The target was an LGFP repeat-containing protein from Corynebacterium.

Target sequence: MATLLAVPTAIADVFHGRWIRGAIEETYVRLGGHAVWGDAISDETPGARGGTNQHFYNDASIFWNPDVSGGVARQVGGLIRSKWEENDWEQGYLGYPTTDETALPQRTGRFNHFEGGSIYWSPETGAHPVSGAIKQYWSARGGKTRCWDYRHLIQNSTSLMSLVFSILNMAMFVWRYGV

Starting binder sequence: MTLEELEKKIESIVNEIYKLSEKNFEEEFKSPEDGNEFMKTILEKVAQIIETYIEAQKVLKELKEAAQ

Computed backbone of the complex, before any changes:
Amino acid sequence: MATLLAVPTAIADVFHGRWIRGAIEETYVRLGGHAVWGDAISDETPGARGGTNQHFYNDASIFWNPDVSGGVARQVGGLIRSKWEENDWEQGYLGYPTTDETALPQRTGRFNHFEGGSIYWSPETGAHPVSGAIKQYWSARGGKTRCWDYRHLIQNSTSLMSLVFSILNMAMFVWRYGV
Amino acid sequence: MTLEELEKKIESIVNEIYKLSEKNFEEEFKSPEDGNEFMKTILEKVAQIIETYIEAQKVLKELKEAAQ
């Protein structure tokens, strides 16, 4: 049997039964194409704010928005993608990815940066938003009430303790990651 | 300090915690001592938040008593 290798151009677009096109195709090919990601398991689908996305075999996804990352589509996968899904994908506070899923330089782990924060993963900690924990706390109390949120916080011990726990959980994640 | 100033102080400390945590997560600790110093700094800033909250409670009490 002949090896099913990716071919360049429009012929490669038809090879796997679903079209892979435009900025998503550019990133798909750049990151290794079929040999790495397998077949597309969805068509290119509209997303928030005029973007699109496509999902691939092996639990990987490529998301694109013309106004994000210079119009470069970005890959998210694995447990980072699962955590991003828990935060409503590109429709949540994190927004679109601004990097591909990237290996940490000196340890086992991976990350993505997003418009609104980052998600870091390691085998010891799992996937966690880093910069988004504080933003998520404030967003849950309404964006238009930001002034109200810190006034409410200073007058309400339950809200203060929620902030403290969020900070300590984030700090323990950073500490375990860096130790 | 006024209530508004105390509210802004807590917001400022929270912003410092956010920046420090993001920086240290992106820039690996060079030694276990750097990680411990990070945690000590975070705990000191949390203590400052709690102290600021306690001061705000005292100011609120004083304002309520003056209004009687």
């Amino acid at each position: 049997m002949a090896t099913l290798l990716a071919v360049p151009t429009a012929i490669a677009d038809v090879f796997h039964g679903r079209w892979i096109r435009g900025a998503i195709e550019e990133t798909y090919v750049r990151l290794g194409g079929h040999a790495v990601w397998g077949d597309a398991i969805s068509d290119e689908t509209p997303g928030a704010r005029g973007g699109t996305n496509q999902h691939f075999y092996n639990d990987a996804s490529i998301f694109w928005n013309p106004d994000v990352s210079g119009g470069v589509a970005r890959q998210v996968g694995g447990l980072i993608r699962s955590k991003w899904e828990e935060n409503d994908w590109e429709q949540g506070y994190l927004g679109y990815p601004t990097t591909d899923e990237t290996a940490l330089p000196q340890r086992t782990g991976r990350f993505n940066h997003f418009e609104g924060g980052s998600i870091y993963w390691s085998p010891e900690t799992g996937a966690h938003p880093v910069s988004g924990a504080i933003k998520q706390y404030w967003s849950a109390r309404g964006g238009k009430t930001r002034c109200w949120d810190y006034r409410h916080l200073i007058q309400n011990s339950t809200s203060l303790m929620s902030l403290v726990f969020s900070i300590l959980n984030m700090a323990m994640f950073v500490w375990r990651y860096g130790v | 300090m006024t209530l508004e100033e105390l509210e802004k102080k807590i917001e400022s400390i929270v912003n410092e915690i956010y920046k420090l945590s993001e920086k240290n997560f992106e820039e690996e600790f060079k030694s276990p001592e750097d990680g411990n110093e990070f945690m000590k700094t975070i705990l000191e800033k949390v203590a400052q938040i709690i102290e600021t909250y306690i001061e705000a409670q005292k100011v609120l009490k004083e304002l309520k008593e003056a209004a009687q």

No binding measurements entered this work; every structure and outcome is a computed prediction.

## Variant 1: Glu11His

With Glu11His in place, predicted binding fell relative to the starting binder, which remained the template, the design on which mutations were made. Glu11, in the binder's first helix, had rested against target Tyr150. The variant could not be placed reliably on the target, so any advantage of the flexible acid over an imidazole ring went unexplained.

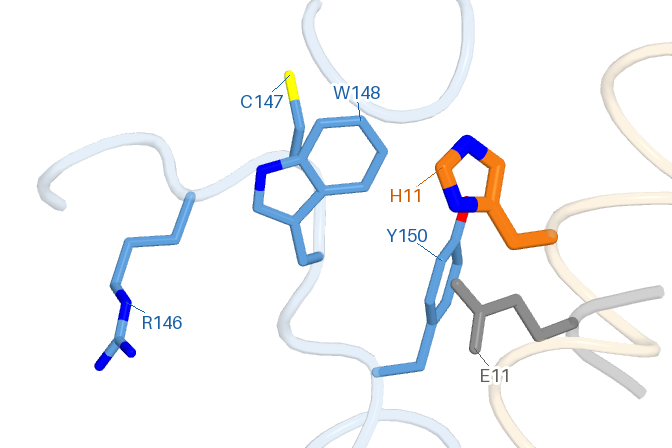
Glu11His near target Trp148 and Tyr150, with the old side chain in gray, the new one in orange and target residues in blue. The close-ups each come from a single predicted structure, whose polar contacts are dashed; the description keeps to bonds found in a majority of the models.

## Variant 2: Glu22Trp and Gly35Glu

The combination of Glu22Trp and Gly35Glu was predicted to bind more loosely than the template. In the binder's first helix, Glu22 had hydrogen-bonded to target Ser131; in the second, Gly35 had only grazed target Trp175 and Val179. No dependable complex emerged. A bulky indole may have suited the polar site poorly, but its effect could not be separated from that of the new charge at position 35.

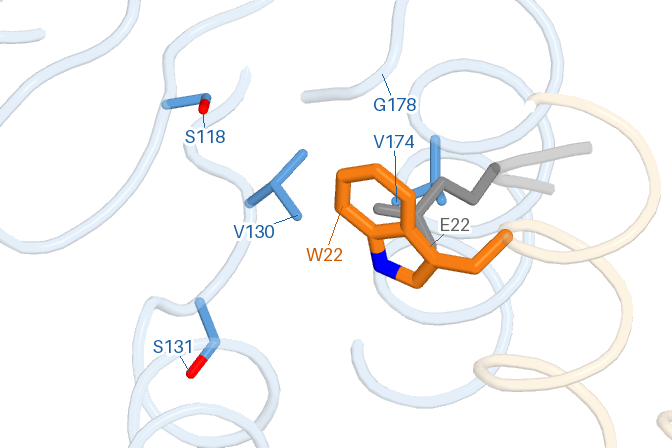
Glu22Trp with target Ser118, Val130 and Ser131.

## Variant 3: Phe25Met and Phe29Thr

When the binder took on Phe25Met and Phe29Thr, its predicted engagement with the target was greatly enhanced, and this variant became the template. Phe25, late in the first helix, had contacted target Tyr120, Val130, Phe173, Val174 and Tyr177; methionine retained Tyr120, Phe173 and Val174. In the binder's loop, Phe29 had lain against target Val174 and Gly178, whereas threonine merely brushed target Gln106.

Nearby, binder Glu26 gained contact with target Phe111, while binder Glu28 met target Pro105 and formed a backbone hydrogen bond to Gln106. Removing two rigid rings may have let this end of the binder settle more favorably, although neither mutation was tested alone.

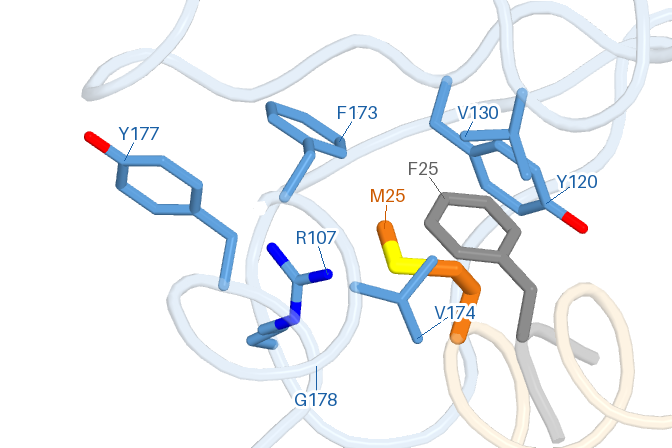
Phe25Met among target Tyr120, Val130, Phe173, Val174 and Tyr177.

## Variant 4: Tyr53Val

With Tyr53Val in place, computed binding declined. Tyr53, in the binder's second helix, had spanned target Ile154, Ser157 and Leu160 and hydrogen-bonded to the Ser157 backbone. Valine reached only Leu160, suggesting that it was too short to cover this largely hydrophobic patch. Binder Ile50 and Gln57 gained contacts, but the first helix lost its hold on target Ile134, Arg151 and Leu163.

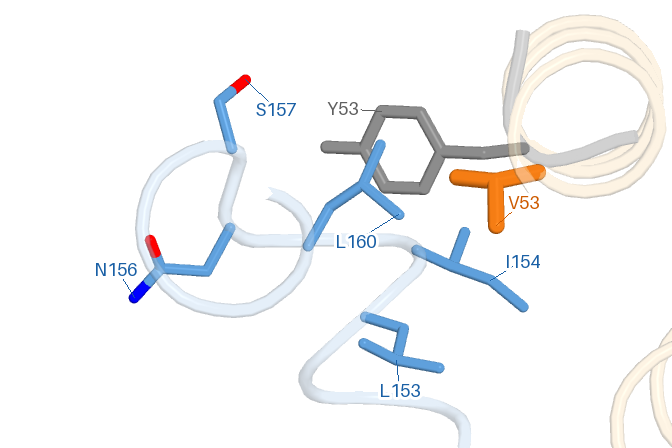
Tyr53Val beside target Ile154, Ser157 and Leu160.

## Variant 5: Ile17Ala and Tyr53His

The pairing of Ile17Ala with Tyr53His was predicted to be much weaker than the template. Ile17, in the binder's first helix, had met target Ile167, and binder Tyr53 had covered target Ile154, Ser157 and Leu160. The variant's binding mode was unresolved. Both mutations reduced nonpolar surface facing hydrophobic target residues, so either or both could have been responsible.

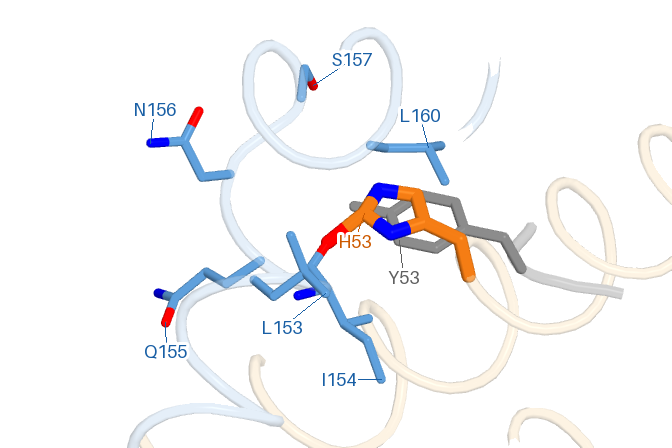
Tyr53His beside target Ile154, Ser157 and Leu160.

## Variant 6: Glu28Arg

When the binder acquired Glu28Arg, its modelled engagement was severely impaired. Glu28, in the loop, had contacted target Pro105 and made a backbone hydrogen bond to Gln106. Arginine instead lay against target Gly178 and near the positively charged target Arg107, making repulsion a plausible cause. Binder Leu60 gained target Gln155, but binder Tyr18 and Glu26 lost contact with target Ser131 and Phe111, respectively, and binder Glu22 lost a hydrogen bond to target Ser118.

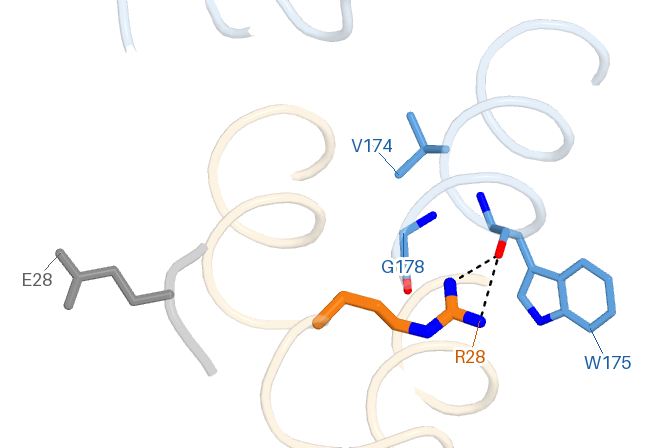
Glu28Arg near target Val174, Trp175 and Gly178, with the old binder superimposed on the new pose.

## Variant 7: Ile10Ser and Glu27Ile

With Ile10Ser and Glu27Ile in place, predicted binding fell sharply. Ile10, in the binder's first helix, had nestled against target Tyr150 and Leu153, while Glu27 in its loop had only skimmed target Pro105 and Gln106. No reliable arrangement was obtained. A small, polar serine probably could not replace the hydrophobic contact, although the loop mutation may also have contributed.

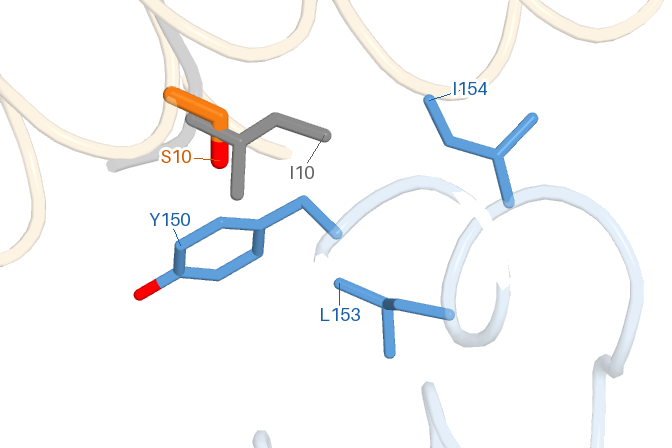
Ile10Ser with target Tyr150, Leu153 and Ile154, the variant being overlaid on the template's pose.

## Variant 8: Ile42Phe

The Ile42Phe variant was expected to bind far more loosely than the template. Ile42, in the binder's second helix, had sat against target Ala171, and the variant yielded no trustworthy complex. Because hydrophobic character was conserved, shape was the likelier problem: a target alanine lets a partner helix approach closely, perhaps leaving too little room for a phenyl ring.

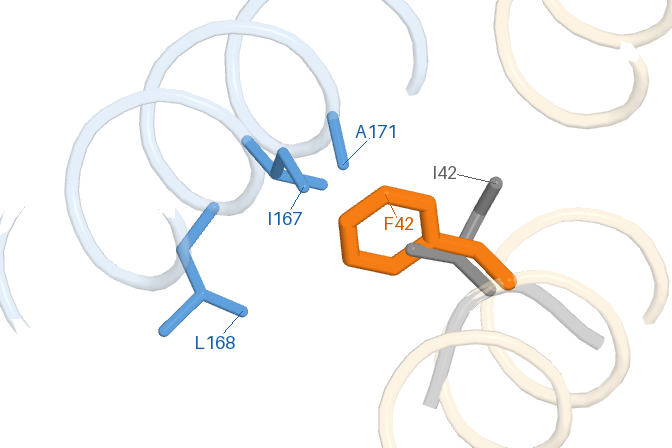
Ile42Phe facing target Ile167, Leu168 and Ala171.

## Variant 9: Glu7Gln and Glu26Asp

When the binder took on Glu7Gln and Glu26Asp, both in the first helix, its predicted engagement was impaired. Gln7 preserved the glutamate's contacts with target Tyr150, Arg151 and Ile154, but carried no charge to complement the arginine. Asp26 kept the hydrogen bonds to target His113 and Tyr120, yet the shorter side chain no longer lay against Phe111 and Tyr120. Binder Tyr18 also exchanged target Ile134 for Gly117. Lost charge, lost packing or both may have accounted for the decline.

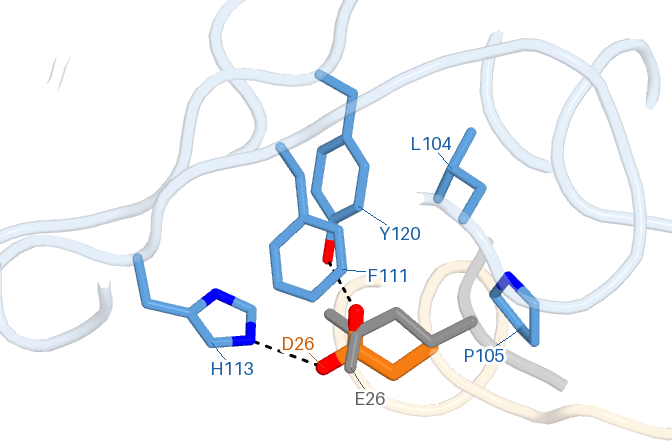
Glu26Asp with target Phe111, His113 and Tyr120.

## Variant 10: Ser31Phe and Pro32Phe

With Ser31Phe and Pro32Phe in place, modelled binding dropped steeply. Neither original residue, at the junction of the binder's loop and second helix, had made a persistent target contact, and the variant could not be positioned with confidence. Contacts therefore offered no explanation. Serine and proline often stabilize the start of a helix, so the binder's own structure may have suffered.

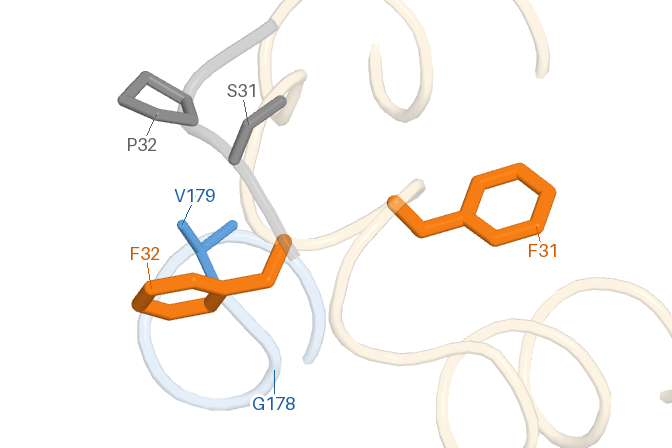
Ser31Phe and Pro32Phe near target Gly178 and Val179, with the variant overlaid on the template's pose.

## Variant 11: Ile49Glu

Ile49Glu was predicted to give a much looser complex than the template. Ile49, in the binder's second helix, had made only marginal contact with target Leu160, Leu163 and Ile167. The variant's placement was uncertain, but a carboxylate in such nonpolar surroundings would probably have shed water without finding a compensating partner.

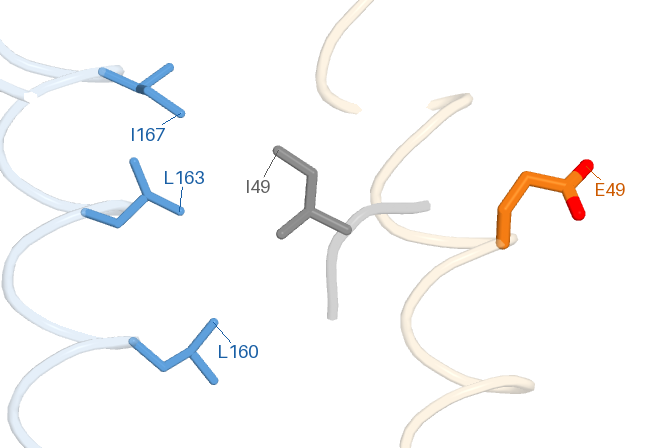
Ile49Glu near target Leu160, Leu163 and Ile167, with the variant superimposed on the template's pose.

## Variant 12: Phe38Tyr and Leu43Val

When the binder's second helix carried Phe38Tyr and Leu43Val, computed engagement was strongly impaired. Phe38 had lain against target Ala171, Val174 and Trp175, whereas Leu43 had just reached target Leu168. No credible binding mode was found. The added hydroxyl may have been unwelcome at a nonpolar site, and valine favors helices less than leucine does; these possibilities could not be distinguished.

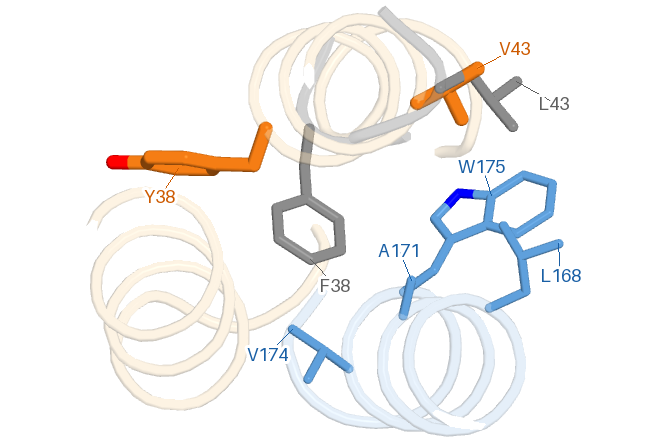
Phe38Tyr and Leu43Val with target Leu168, Ala171, Val174 and Trp175, the variant being overlaid on the template's pose.

## Variant 13: Gly35Gln

With Gly35Gln in place, predicted binding rose markedly, and this variant became the template, retaining Met25 and Thr29. Glycine, early in the binder's second helix, had scarcely reached target Trp175 and Val179. Glutamine lay against both, as well as Gly178, and hydrogen-bonded to the target backbone at Val174 and Trp175.

Its amide probably satisfied carbonyl groups exposed near the end of the target helix. The glutamate of variant 2 could not have donated such bonds, although that comparison was confounded by Glu22Trp. Elsewhere, binder Glu22 gained target Tyr120 and binder Tyr53 gained target Leu153. The improvement came despite lost contacts with target Tyr150 and Ile134 and the loss of binder Glu28's backbone bond to target Gln106.

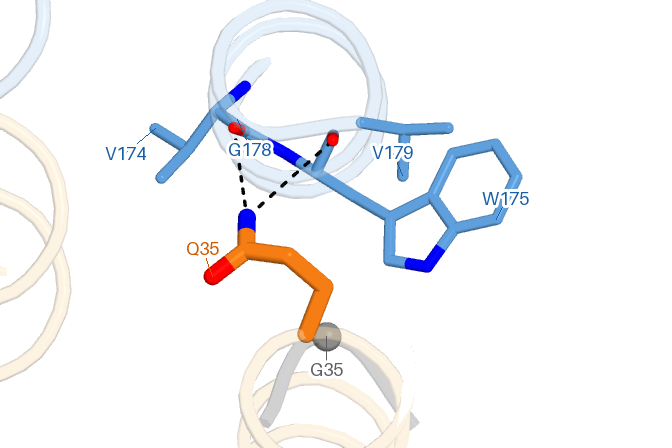
Gly35Gln with target Val174, Trp175, Gly178 and Val179.

## Variant 14: Ile13Leu

The Ile13Leu variant was predicted to be far weaker than the new template. Neither side chain at this position in the binder's first helix made lasting contact with the target. Binder Ile10 and Glu22 even gained contacts, with target Ile154 and Ser118, so the interface did not explain the result. The different branching of leucine may have disturbed packing between the binder's helices.

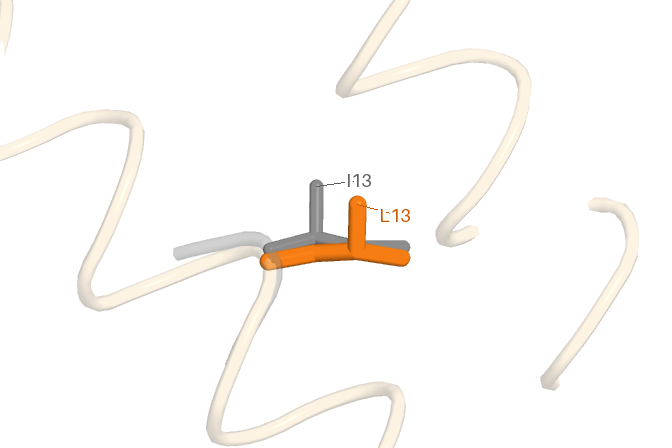
Ile13Leu, with no target residue near enough to be drawn.

## Variant 15: Thr29Phe and Phe38Tyr

When the binder took on Thr29Phe and Phe38Tyr, its expected engagement was greatly impaired. Thr29 in the loop had lacked a stable target contact, whereas the restored phenylalanine met target Val174, Trp175, Gly178 and Val179. Tyr38 kept target Ala171 and Val174 and added Trp175.

Some new contacts also formed in the first helix, but binder Tyr18 lost its hydrogen bond to the target Ile134 backbone, binder Asn24 lost target Val174, and binder Met25 lost target Tyr177. The extra bulk may have displaced these interactions. The result agreed with variants 3 and 12, but again isolated neither position.

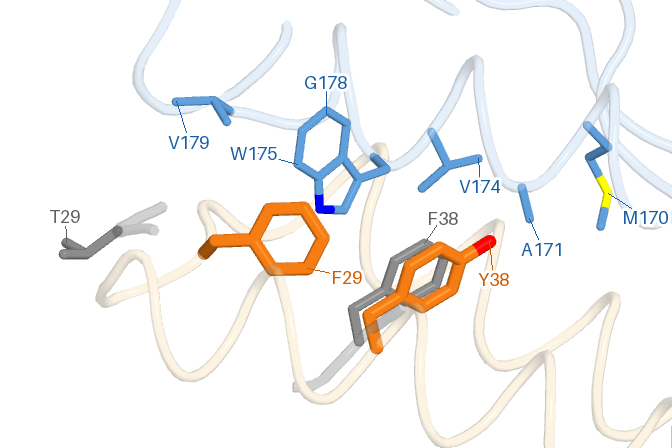
Thr29Phe and Phe38Tyr around target Ala171, Val174, Trp175, Gly178 and Val179.

## Variant 16: Leu3Ile

With Leu3Ile in place, computed binding decreased. Leu3, near the start of the binder's first helix, had lightly touched target Ile154. Isoleucine made fuller contact there, while binder Leu60 also gained Ile154 and binder Glu7 regained target Tyr150. These additions did not account for the decline, which might have reflected isoleucine's lower helix propensity.

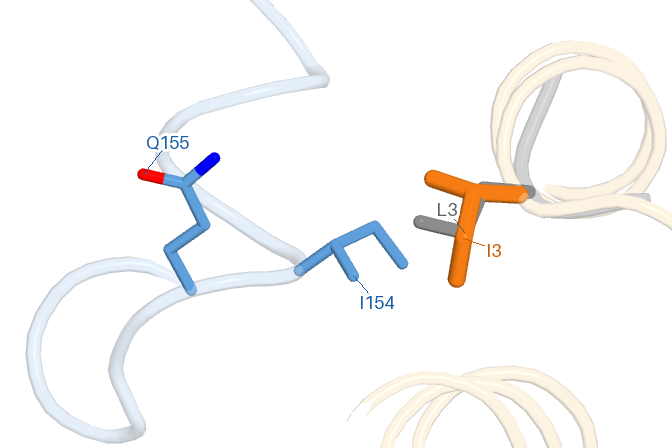
Leu3Ile beside target Ile154 and Gln155.

## Variant 17: Glu22Asp

Glu22Asp was predicted to bind much more loosely than the template. Binder Glu22 had hydrogen-bonded to target Ser118 and rested against Tyr120 and Ser131. The variant gave no dependable complex. Since charge was conserved, the shorter aspartate may have been unable to reach these partners, or may have destabilized the first helix.

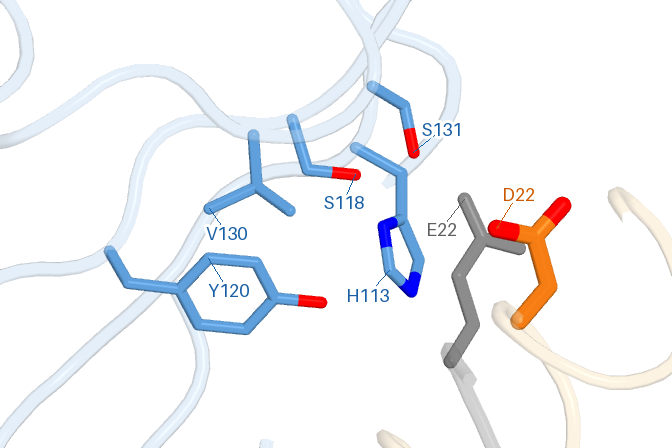
Glu22Asp with target Ser118, Tyr120 and Ser131.

## Final design and interface preferences

Variant 13 was the best design overall. It carried Phe25Met, Phe29Thr and Gly35Gln, had a confidently modelled interface, and was predicted to bind far more strongly than the starting binder.

Final binder sequence: MTLEELEKKIESIVNEIYKLSEKNMEEETKSPEDQNEFMKTILEKVAQIIETYIEAQKVLKELKEAAQ

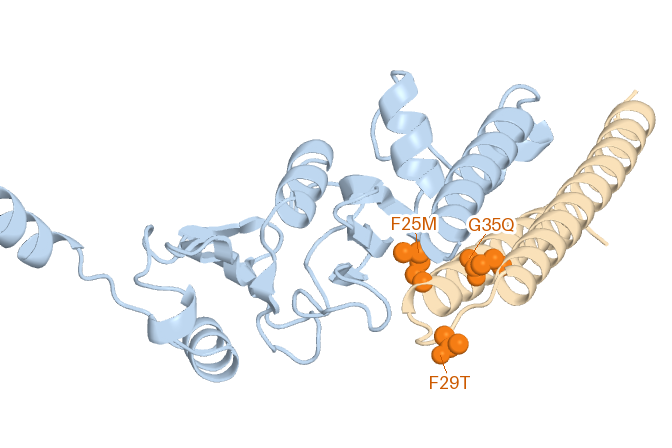
The final complex, with the target in pale blue, the binder in pale orange and side chains that differ from the start as orange spheres.

The predictions favored a binder that covered the target's hydrophobic helices with closely fitting side chains. Binder Tyr53 supplied a large ring against target Leu153, Ile154 and Leu160, Ile42 suited the space beside target Ala171, and Ile49 was better left nonpolar. Hydrophobic Ile10, Ile17 and Phe38 on the binder also appeared useful, although they were mutated only in pairs. Near target Phe173 and Val174, a flexible methionine at binder position 25 together with a small threonine at 29 was preferred to two phenylalanines.

Favored polar residues combined reach with suitable chemistry: binder Gln35 bonded to the target backbone at Val174 and Trp175, Glu22 to target Ser118 and, with less direct evidence of benefit, Glu26 to target His113 and Tyr120. Glutamate was also preferred at binder position 11, beside target Tyr150.

The predictions disfavored a positive charge at binder position 28 near target Arg107, a shorter acid at 22, and added aromatic bulk at 42 or around the loop. They also favored leaving binder Leu3 and Ile13 unchanged, since even conservative mutations that added contacts lowered predicted binding.